# Shaping a Minibinder for Immunity Protein 53

A tryptophan in a loop, with two more on a nearby strand, gives this site on Immunity protein 53 from Actinomycetes its character. We approach it with a helical minibinder of 91 residues. Every structure here is a model, and whenever binding rises, falls or holds steady, that is a computed estimate rather than a measurement.

The target, possibly one domain of the protein: MSAFRFVQDWYAAQCDGEWEHEFGMTIKTLDNPGWIFEIDIAHTSADGRRLTKALTEPGPARWIWSWCDGRKFGAACDPASLEDAFARFRAFIEKTL

The starting binder: QNYYEDFYTRKFTKEEAIEFVEKKLERLRRRKDDSEKGKKIIAEYEEFLELLKTKSIEEIKREKEKLLEKGDNSVLVDFAVLVAQVVKNLQ

Here is the predicted structure of the unmutated complex.
């Protein structure tokens, strides 16, 4: 299963007629350039789970930041690494970070 | 072919880094964002610019982690990316 499909399926699973009216996700471009992906984990099974901010650089022009403050997961990345940012969320949810 | 690949691997002299950050500041100031978030973003870029102007490359590299620890990542991610890029490639 692709990391994009994981994020899509995970979001769909949170929708219960209440959560989606207060919480959700955003995907936006960065001025640098790049992407920022943010998704709420508050009031889900992951509520309160934290991730220390970290930078990963898989290659010379490839970078991924990830973090979570217990309520919102975030990742930022270079223009070509959005799928990898989604994979970071999957690993965070699956507790393999 | 891929502009951003060259962009993220570019090397910086201190003078080039200063000019790069000054141009970023100019663009931010033109937006005239008077919110607390906008003011905080500008203040962080101004602090980094001062480091570039007054410190040695080795001192700047030692300060990188301190700069990246500050603030809410949702607000300062563009700053964090810029600092990481510039400091990594400063020579």
């Amino acid at each position: 299963m692709s990391a994009f499909r994981f994020v899509q399926d995970w979001y769909a699973a949170q929708c219960d007629g209440e959560w989606e009216h207060e919480f959700g996700m955003t995907i936006k471009t960065l001025d640098n350039p790049g992407w920022i992906f943010e998704i709420d984990i508050a009031h889900t099974s992951a509520d309160g789970r934290r991730l220390t901010k970290a930078l990963t650089e898989p290659g010379p022009a490839r970078w991924i930041w990830s973090w979570c403050d217990g309520r919102k997961f975030g990742a930022a990345c270079d223009p070509a690494s959005l799928e990898d940012a989604f994979a970071r969320f999957r690993a965070f949810i699956e507790k393999t970070l | 072919q891929n502009y951003y690949e060259d962009f993220y691997t570019r090397k910086f002299t201190k003078e080039e880094a200063i000019e790069f950050v000054e141009k970023k500041l100019e663009r931010l100031r033109r937006r005239k964002d008077d919110s607390e978030k906008g003011k905080k973003i500008i203040a962080e870029y101004e602090e980094f610019l001062e480091l570039l102007k007054t410190k040695s490359i080795e001192e700047i590299k030692r300060e990188k982690e301190k700069l990246l620890e500050k603030g809410d990542n949702s607000v300062l991610v563009d700053f964090a990316v810029l600092v990481a890029q510039v400091v990594k490639n400063l020579q």

At the outset, the binder's first helix lies against the target's loops at Pro33, Ala61 and Pro79. Its fifth helix runs past the target's Asn32, Trp63 and Trp67. Mutations are always in the binder, and each variant is made from, and compared with, the best design so far, our baseline.

## 1. Glu69Asp/Leu82Ile

With Glu69Asp/Leu82Ile, computed binding goes down. The original residues only graze the target's Lys53 and Asn32, respectively, and neither replacement holds a steady contact. The binder's Phe7 also slips off the target's Pro33, so the cost may be indirect.

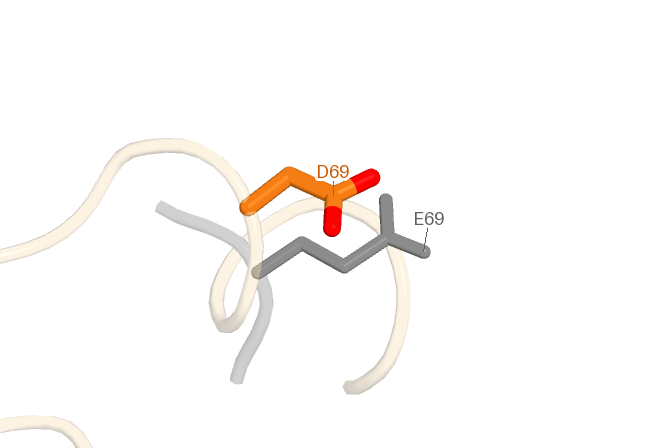
Glu69Asp, with the old binder laid onto the new pose; close-ups show old side chains in gray, new ones in orange and target residues in blue, though none is near enough here. The close-ups each come from a single predicted structure, whose polar contacts are dashed; a bond that most other predictions lack is treated as absent in the text.

## 2. Ala84Met

Ala84Met increases predicted affinity. Alanine on the fifth helix hardly reaches the target's Leu55 and Trp65, while methionine rests against Leu55. A longer, flexible, nonpolar side chain probably fills space that a methyl group leaves empty. This becomes our baseline.

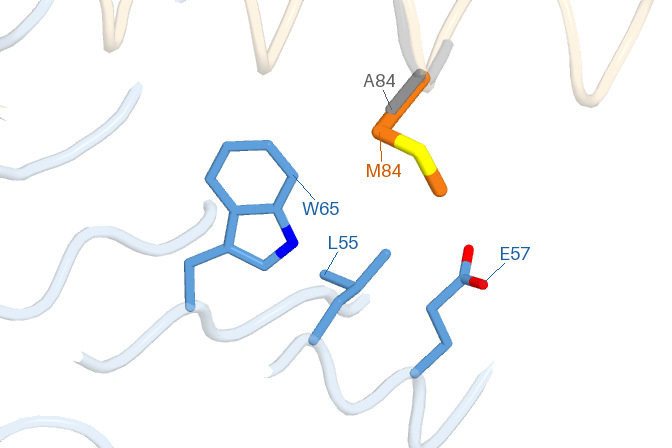
Ala84Met with the target's Leu55, Glu57 and Trp65.

## 3. Asp78Arg/Val81Leu

Next comes Asp78Arg/Val81Leu, and predicted affinity decreases. Arginine replaces a close approach of like charges with a salt bridge to the target's Asp31, and leucine keeps valine's contacts with the target's Asn32 and Trp63. But the binder's Lys24 loses its own bridge to Asp31, and its Tyr8 and Val77 each lose a packing contact. The new charge pair may simply displace an old one.

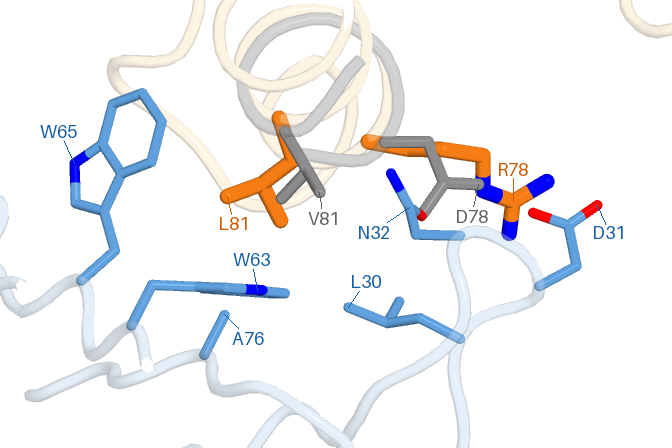
Asp78Arg/Val81Leu near the target's Asp31, Asn32 and Trp63.

## 4. Tyr4Trp/Ala80Phe

For Tyr4Trp/Ala80Phe, computed binding goes up. On the first helix, tyrosine covers the target's Pro79 and Ala80; the broader tryptophan ring adds the target's Ala61 and Asp78. The binder's new Phe80 lies against the target's Lys53, where alanine met Trp65. Meanwhile, the binder's Arg27 and Ser74 pick up the target's Asp31 and Glu38, respectively. Either ring could be responsible, and we carry both forward.

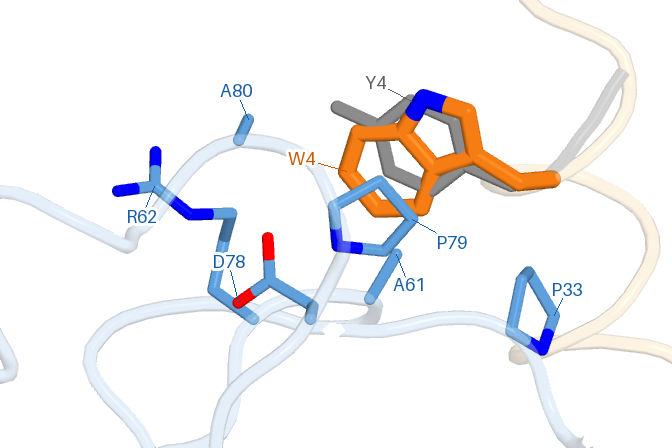
Tyr4Trp beside the target's Ala61, Asp78, Pro79 and Ala80.

## 5. Glu69His/Lys88Glu

Glu69His/Lys88Glu leaves predicted affinity about the same. Position 69 still just brushes the target's Lys53. At 88, a salt bridge to the target's Glu57 gives way to neighboring negative charges, which we might expect to hurt. Perhaps a new bridge from the binder's Arg31 to the target's Asp31 compensates. The baseline stands.

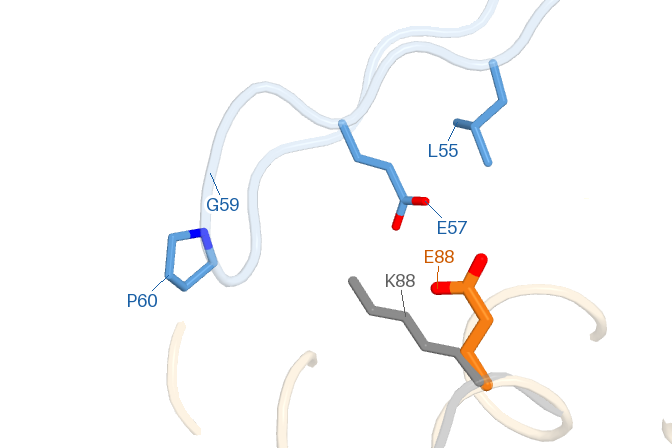
Lys88Glu near the target's Glu57 and Pro60.

## 6. Asp78Met/Leu82Val

With Asp78Met/Leu82Val, computed binding goes down sharply. The binder's Asp78 had nestled against the target's Asn32 with a backbone hydrogen bond, and Leu82 had skimmed the same residue. The variant has no reliable pose, so we cannot trace the loss to a contact.

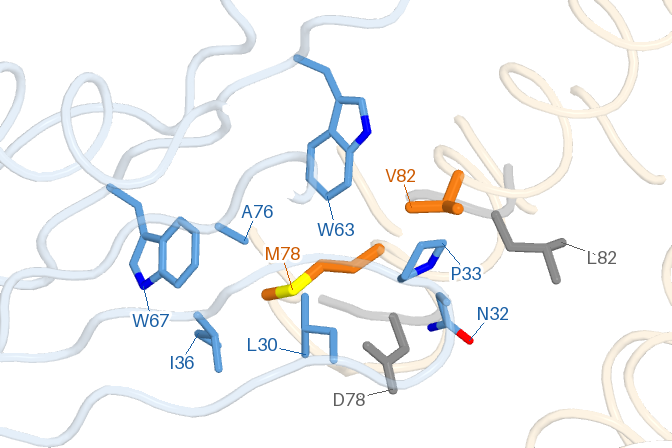
Asp78Met/Leu82Val near the target's Leu30, Asn32 and Trp63.

## 7. Trp4Tyr/Ser74Lys

Predicted affinity for Trp4Tyr/Ser74Lys decreases. Returning to tyrosine gives up the target's Ala61 and Asp78, while lysine turns serine's hydrogen bond with the target's Glu38 into a salt bridge. That fits a preference for the larger ring, although lysine could carry its own cost.

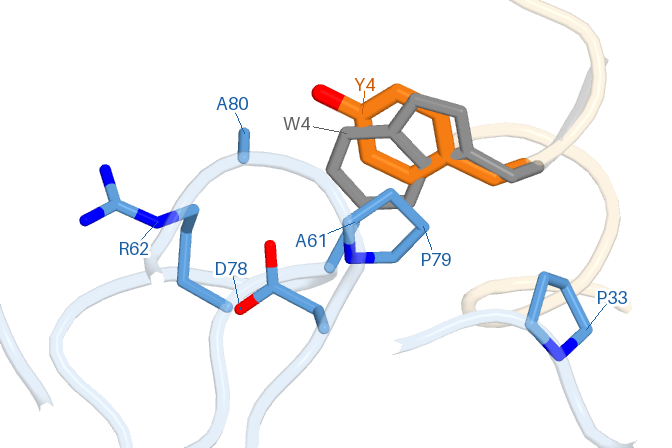
Trp4Tyr beside the target's Ala61, Asp78, Pro79 and Ala80.

## 8. Glu5Phe/Leu82His

Glu5Phe/Leu82His brings a large decrease in predicted affinity. In the baseline, Glu5 leans on the target's Ala61 and Leu82 sits at the fringe of Asn32. With rings at both positions, the binder cannot be placed with confidence, and the reason remains open.

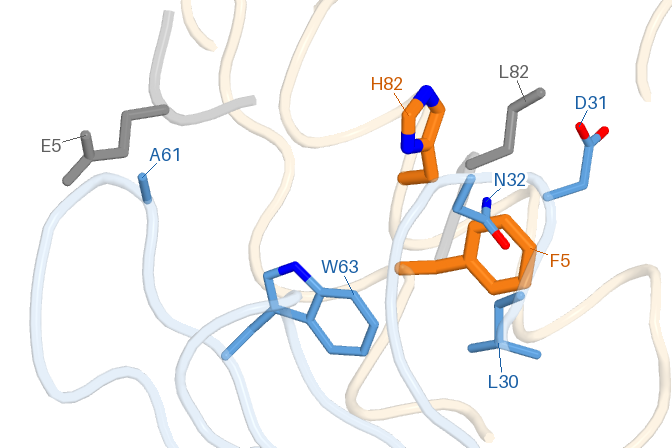
Glu5Phe/Leu82His laid onto the earlier pose, near the target's Asn32, Ala61 and Trp63.

## 9. Val81Thr

After Val81Thr, computed binding is essentially unchanged. Threonine has much the same shape as valine and stays against the target's Trp63. It loses the target's Asn32 but hydrogen-bonds to Trp65, apparently an even trade. We keep valine.

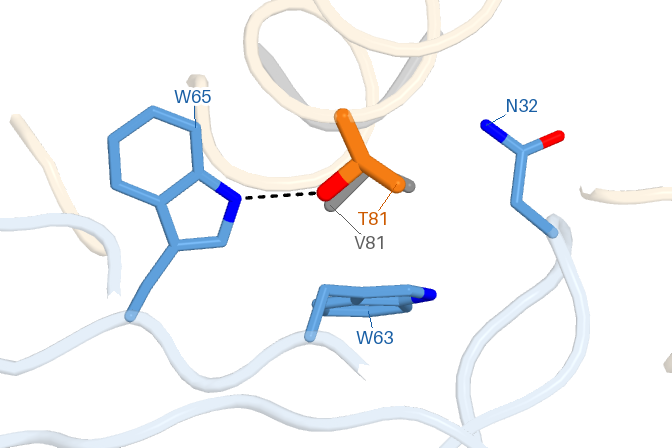
Val81Thr among the target's Asn32, Trp63 and Trp65.

## 10. Arg27Tyr/Asp78His

Arg27Tyr/Asp78His sends computed binding far down. Tyrosine, on the second helix, cannot replace arginine's salt bridge to the target's Asp31. Histidine touches the target's Leu30 but lacks aspartate's packing and backbone hydrogen bond with Asn32. Two holds on one loop disappear together, which plausibly explains the size of the drop.

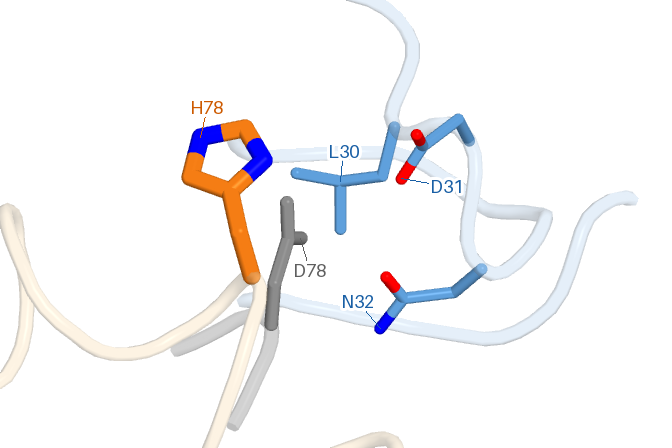
Asp78His beside the target's Leu30, Asp31 and Asn32.

## 11. Trp4Asn/Ser74Tyr

With Trp4Asn/Ser74Tyr, predicted affinity decreases steeply. No dependable pose emerges. Asparagine is presumably too small and polar to replace tryptophan over the target's Pro79 and Ala80, and tyrosine may not fit where serine meets the target's Glu38. We cannot separate the two.

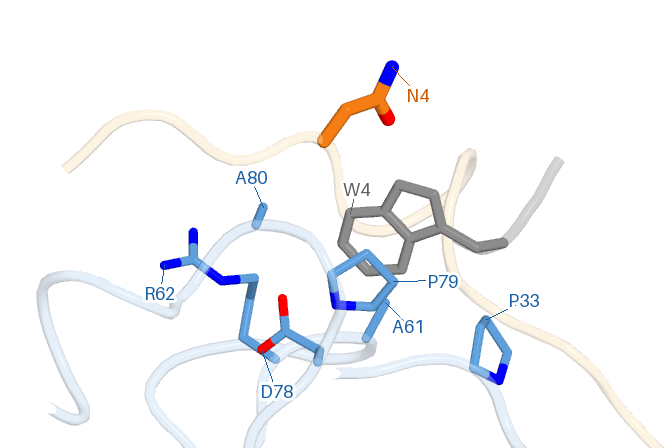
Trp4Asn laid onto the earlier pose, near the target's Ala61, Pro79 and Ala80.

## 12. Leu67Lys/Lys88Arg

Computed binding for Leu67Lys/Lys88Arg goes down. Neither residue at the binder's position 67 makes steady contact. Arginine keeps the bridge to the target's Glu57 but drops lysine's hydrogen bond to the Pro60 backbone. Farther off, the binder's Arg27 and Ser74 lose their partners while other contacts form, suggesting a shift in how the binder sits.

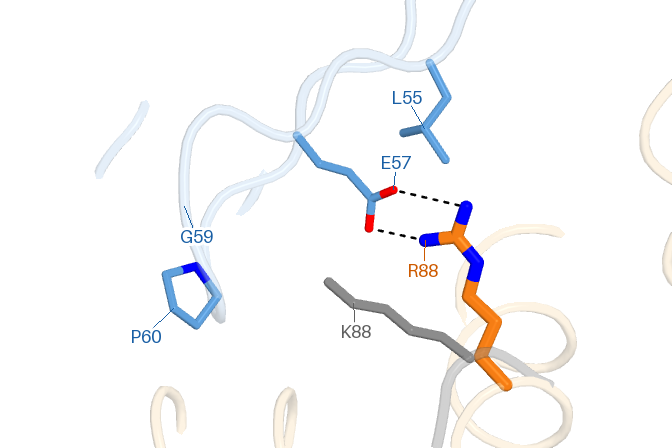
Lys88Arg near the target's Glu57 and Pro60.

## 13. Phe7Ser/Lys88Asn

Phe7Ser/Lys88Asn makes little difference to predicted affinity. Serine gives up phenylalanine's packing on the target's Pro33, and asparagine offers the target's Glu57 a hydrogen bond in place of a salt bridge. For a second time, a positive charge at 88 looks dispensable. The baseline stays.

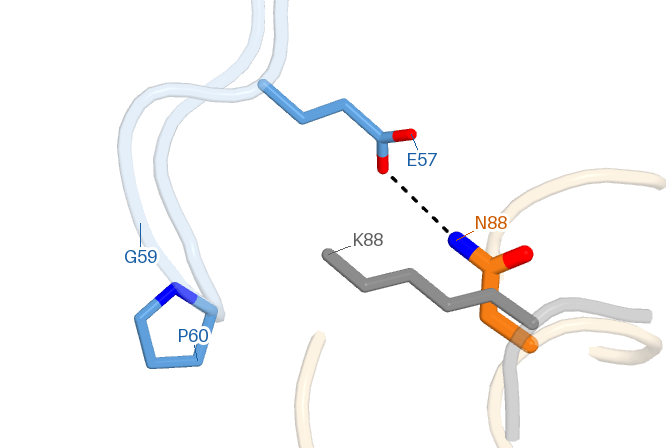
Lys88Asn near the target's Glu57, Gly59 and Pro60.

## 14. Asn73Ser/Asp78Glu

Under Asn73Ser/Asp78Glu, predicted affinity decreases. Glutamate keeps the hold on the target's Asn32 and extends to Leu30 and the Asp31 backbone. Serine, however, loses everything asparagine provided: a hydrogen bond to the target's Lys53 and packing against Lys53 and Trp67. That loss is the likelier cause.

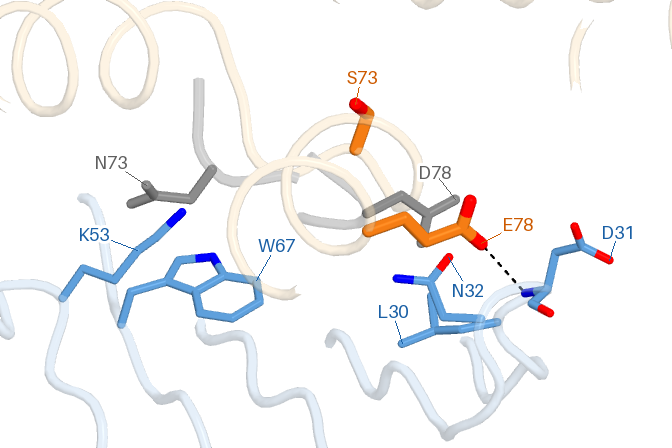
Asn73Ser/Asp78Glu with the target's Leu30, Asp31, Asn32, Lys53 and Trp67.

## 15. Glu5Asp/Arg27Met

Glu5Asp/Arg27Met takes computed binding down. Aspartate still meets the target's Ala61, but uncharged methionine loses the target's Asp31 altogether. As in variant 10, removing the arginine accompanies a decline, which suggests that its salt bridge is useful.

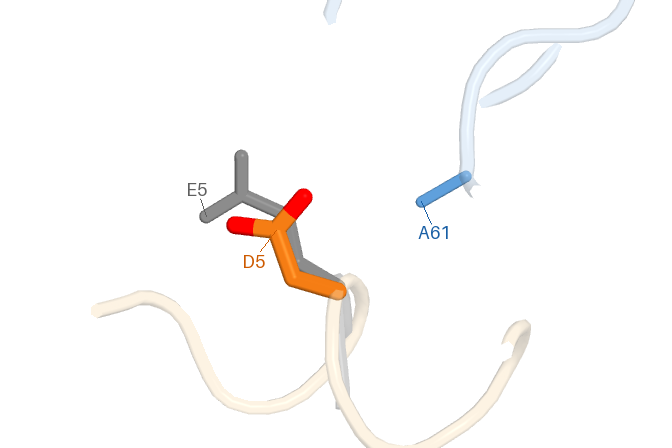
Glu5Asp beside the target's Ala61.

## 16. Phe20Tyr/Asp78Glu

With Phe20Tyr/Asp78Glu, predicted affinity increases. Tyrosine just reaches the target's Asn32, where phenylalanine had no steady contact. Glutamate again adds packing on the target's Leu30 and a hydrogen bond to the Asp31 backbone, and this time the binder's Asn73 is intact. Its extra reach may outweigh sitting near Asp31's negative charge, though tyrosine could contribute too. Both mutations join the baseline.

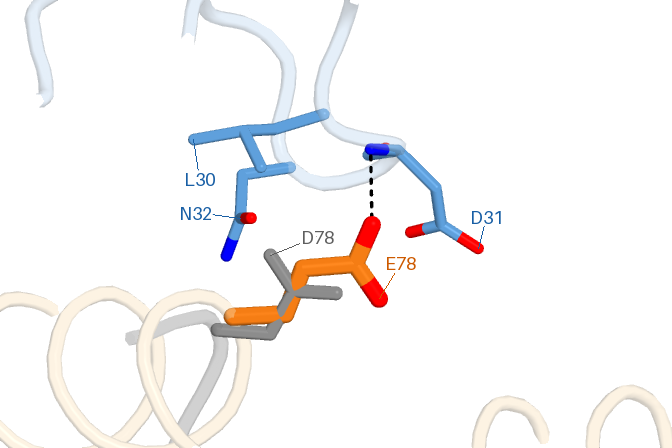
Asp78Glu against the target's Leu30, Asp31 and Asn32.

## 17. Glu78Thr

Glu78Thr, on its own, makes computed binding go down dramatically. The backbone hydrogen bond with the target's Asn32 survives, but the packing on Leu30 and Asn32 and the bond to the Asp31 backbone vanish. The side chain itself evidently matters here, even though removing it relieves a pairing of like charges.

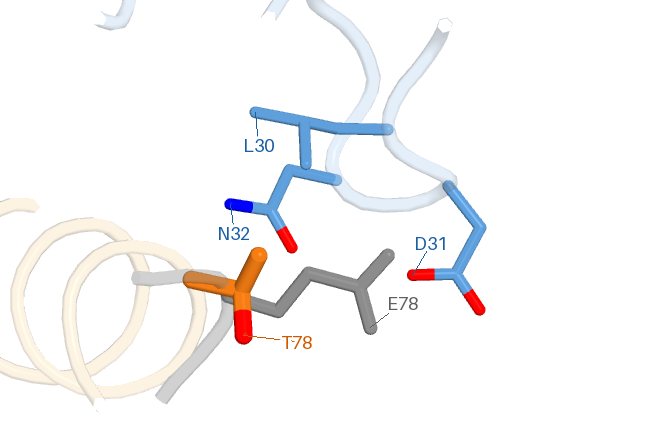
Glu78Thr beside the target's Leu30, Asp31 and Asn32.

## 18. Leu82Phe

Leu82Phe decreases predicted affinity. Both side chains merely skim the target's Asn32, so the contacts do not explain the result.

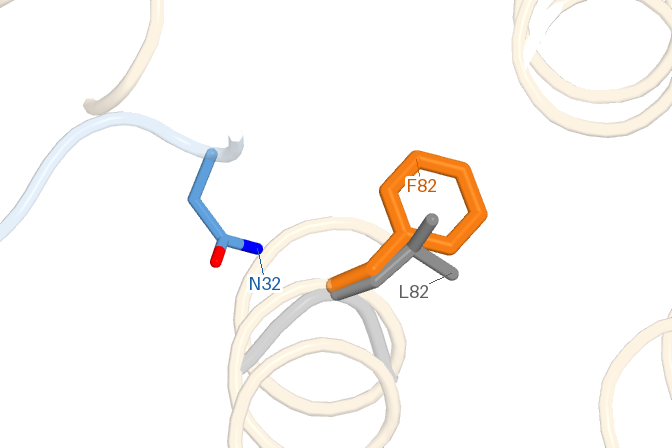
Leu82Phe near the target's Asn32.

## What this target asks for

The best design is variant 16, which carries Tyr4Trp/Phe20Tyr/Asp78Glu/Ala80Phe/Ala84Met. Its modelled interface is confident, and its predicted affinity is far above that of the start.

Its sequence: QNYWEDFYTRKFTKEEAIEYVEKKLERLRRRKDDSEKGKKIIAEYEEFLELLKTKSIEEIKREKEKLLEKGDNSVLVEFFVLVMQVVKNLQ

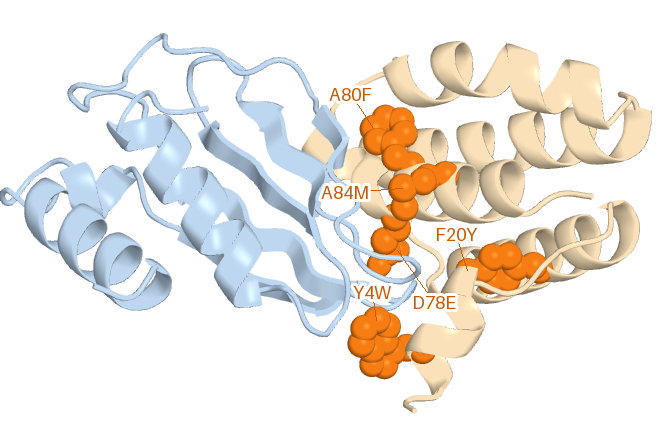
The final complex, with the target in pale blue, the binder in pale orange and the changed side chains as orange spheres.

The predictions favor broad nonpolar coverage in two places. On the binder's first helix, Trp4 spreads across the target's Pro33, Ala61 and Pro79, supported by Tyr8 against Pro33 and Trp63. On the fifth helix, a long side chain such as Met84 reaches the target's Leu55, Trp63 and Trp65, while position 81 accepts valine or threonine.

At the target's loop from Leu30 to Asn32, they favor an acidic residue at binder position 78, with glutamate in the best design, and the binder's Lys24 and Arg27 paired with Asp31. They also favor keeping the binder's Asn73 against the target's Lys53 and Trp67, and a small, polar Ser74 beside Glu38. Much of this evidence comes from paired mutations, so individual contributions are uncertain.

The models argue against threonine at 78, a smaller residue at 4, and replacing Leu82, since every variant that alters it loses computed binding. They also warn against trusting a salt bridge by itself: the one at 88 appears optional, and new ones at 74 and 78 come with no predicted gain.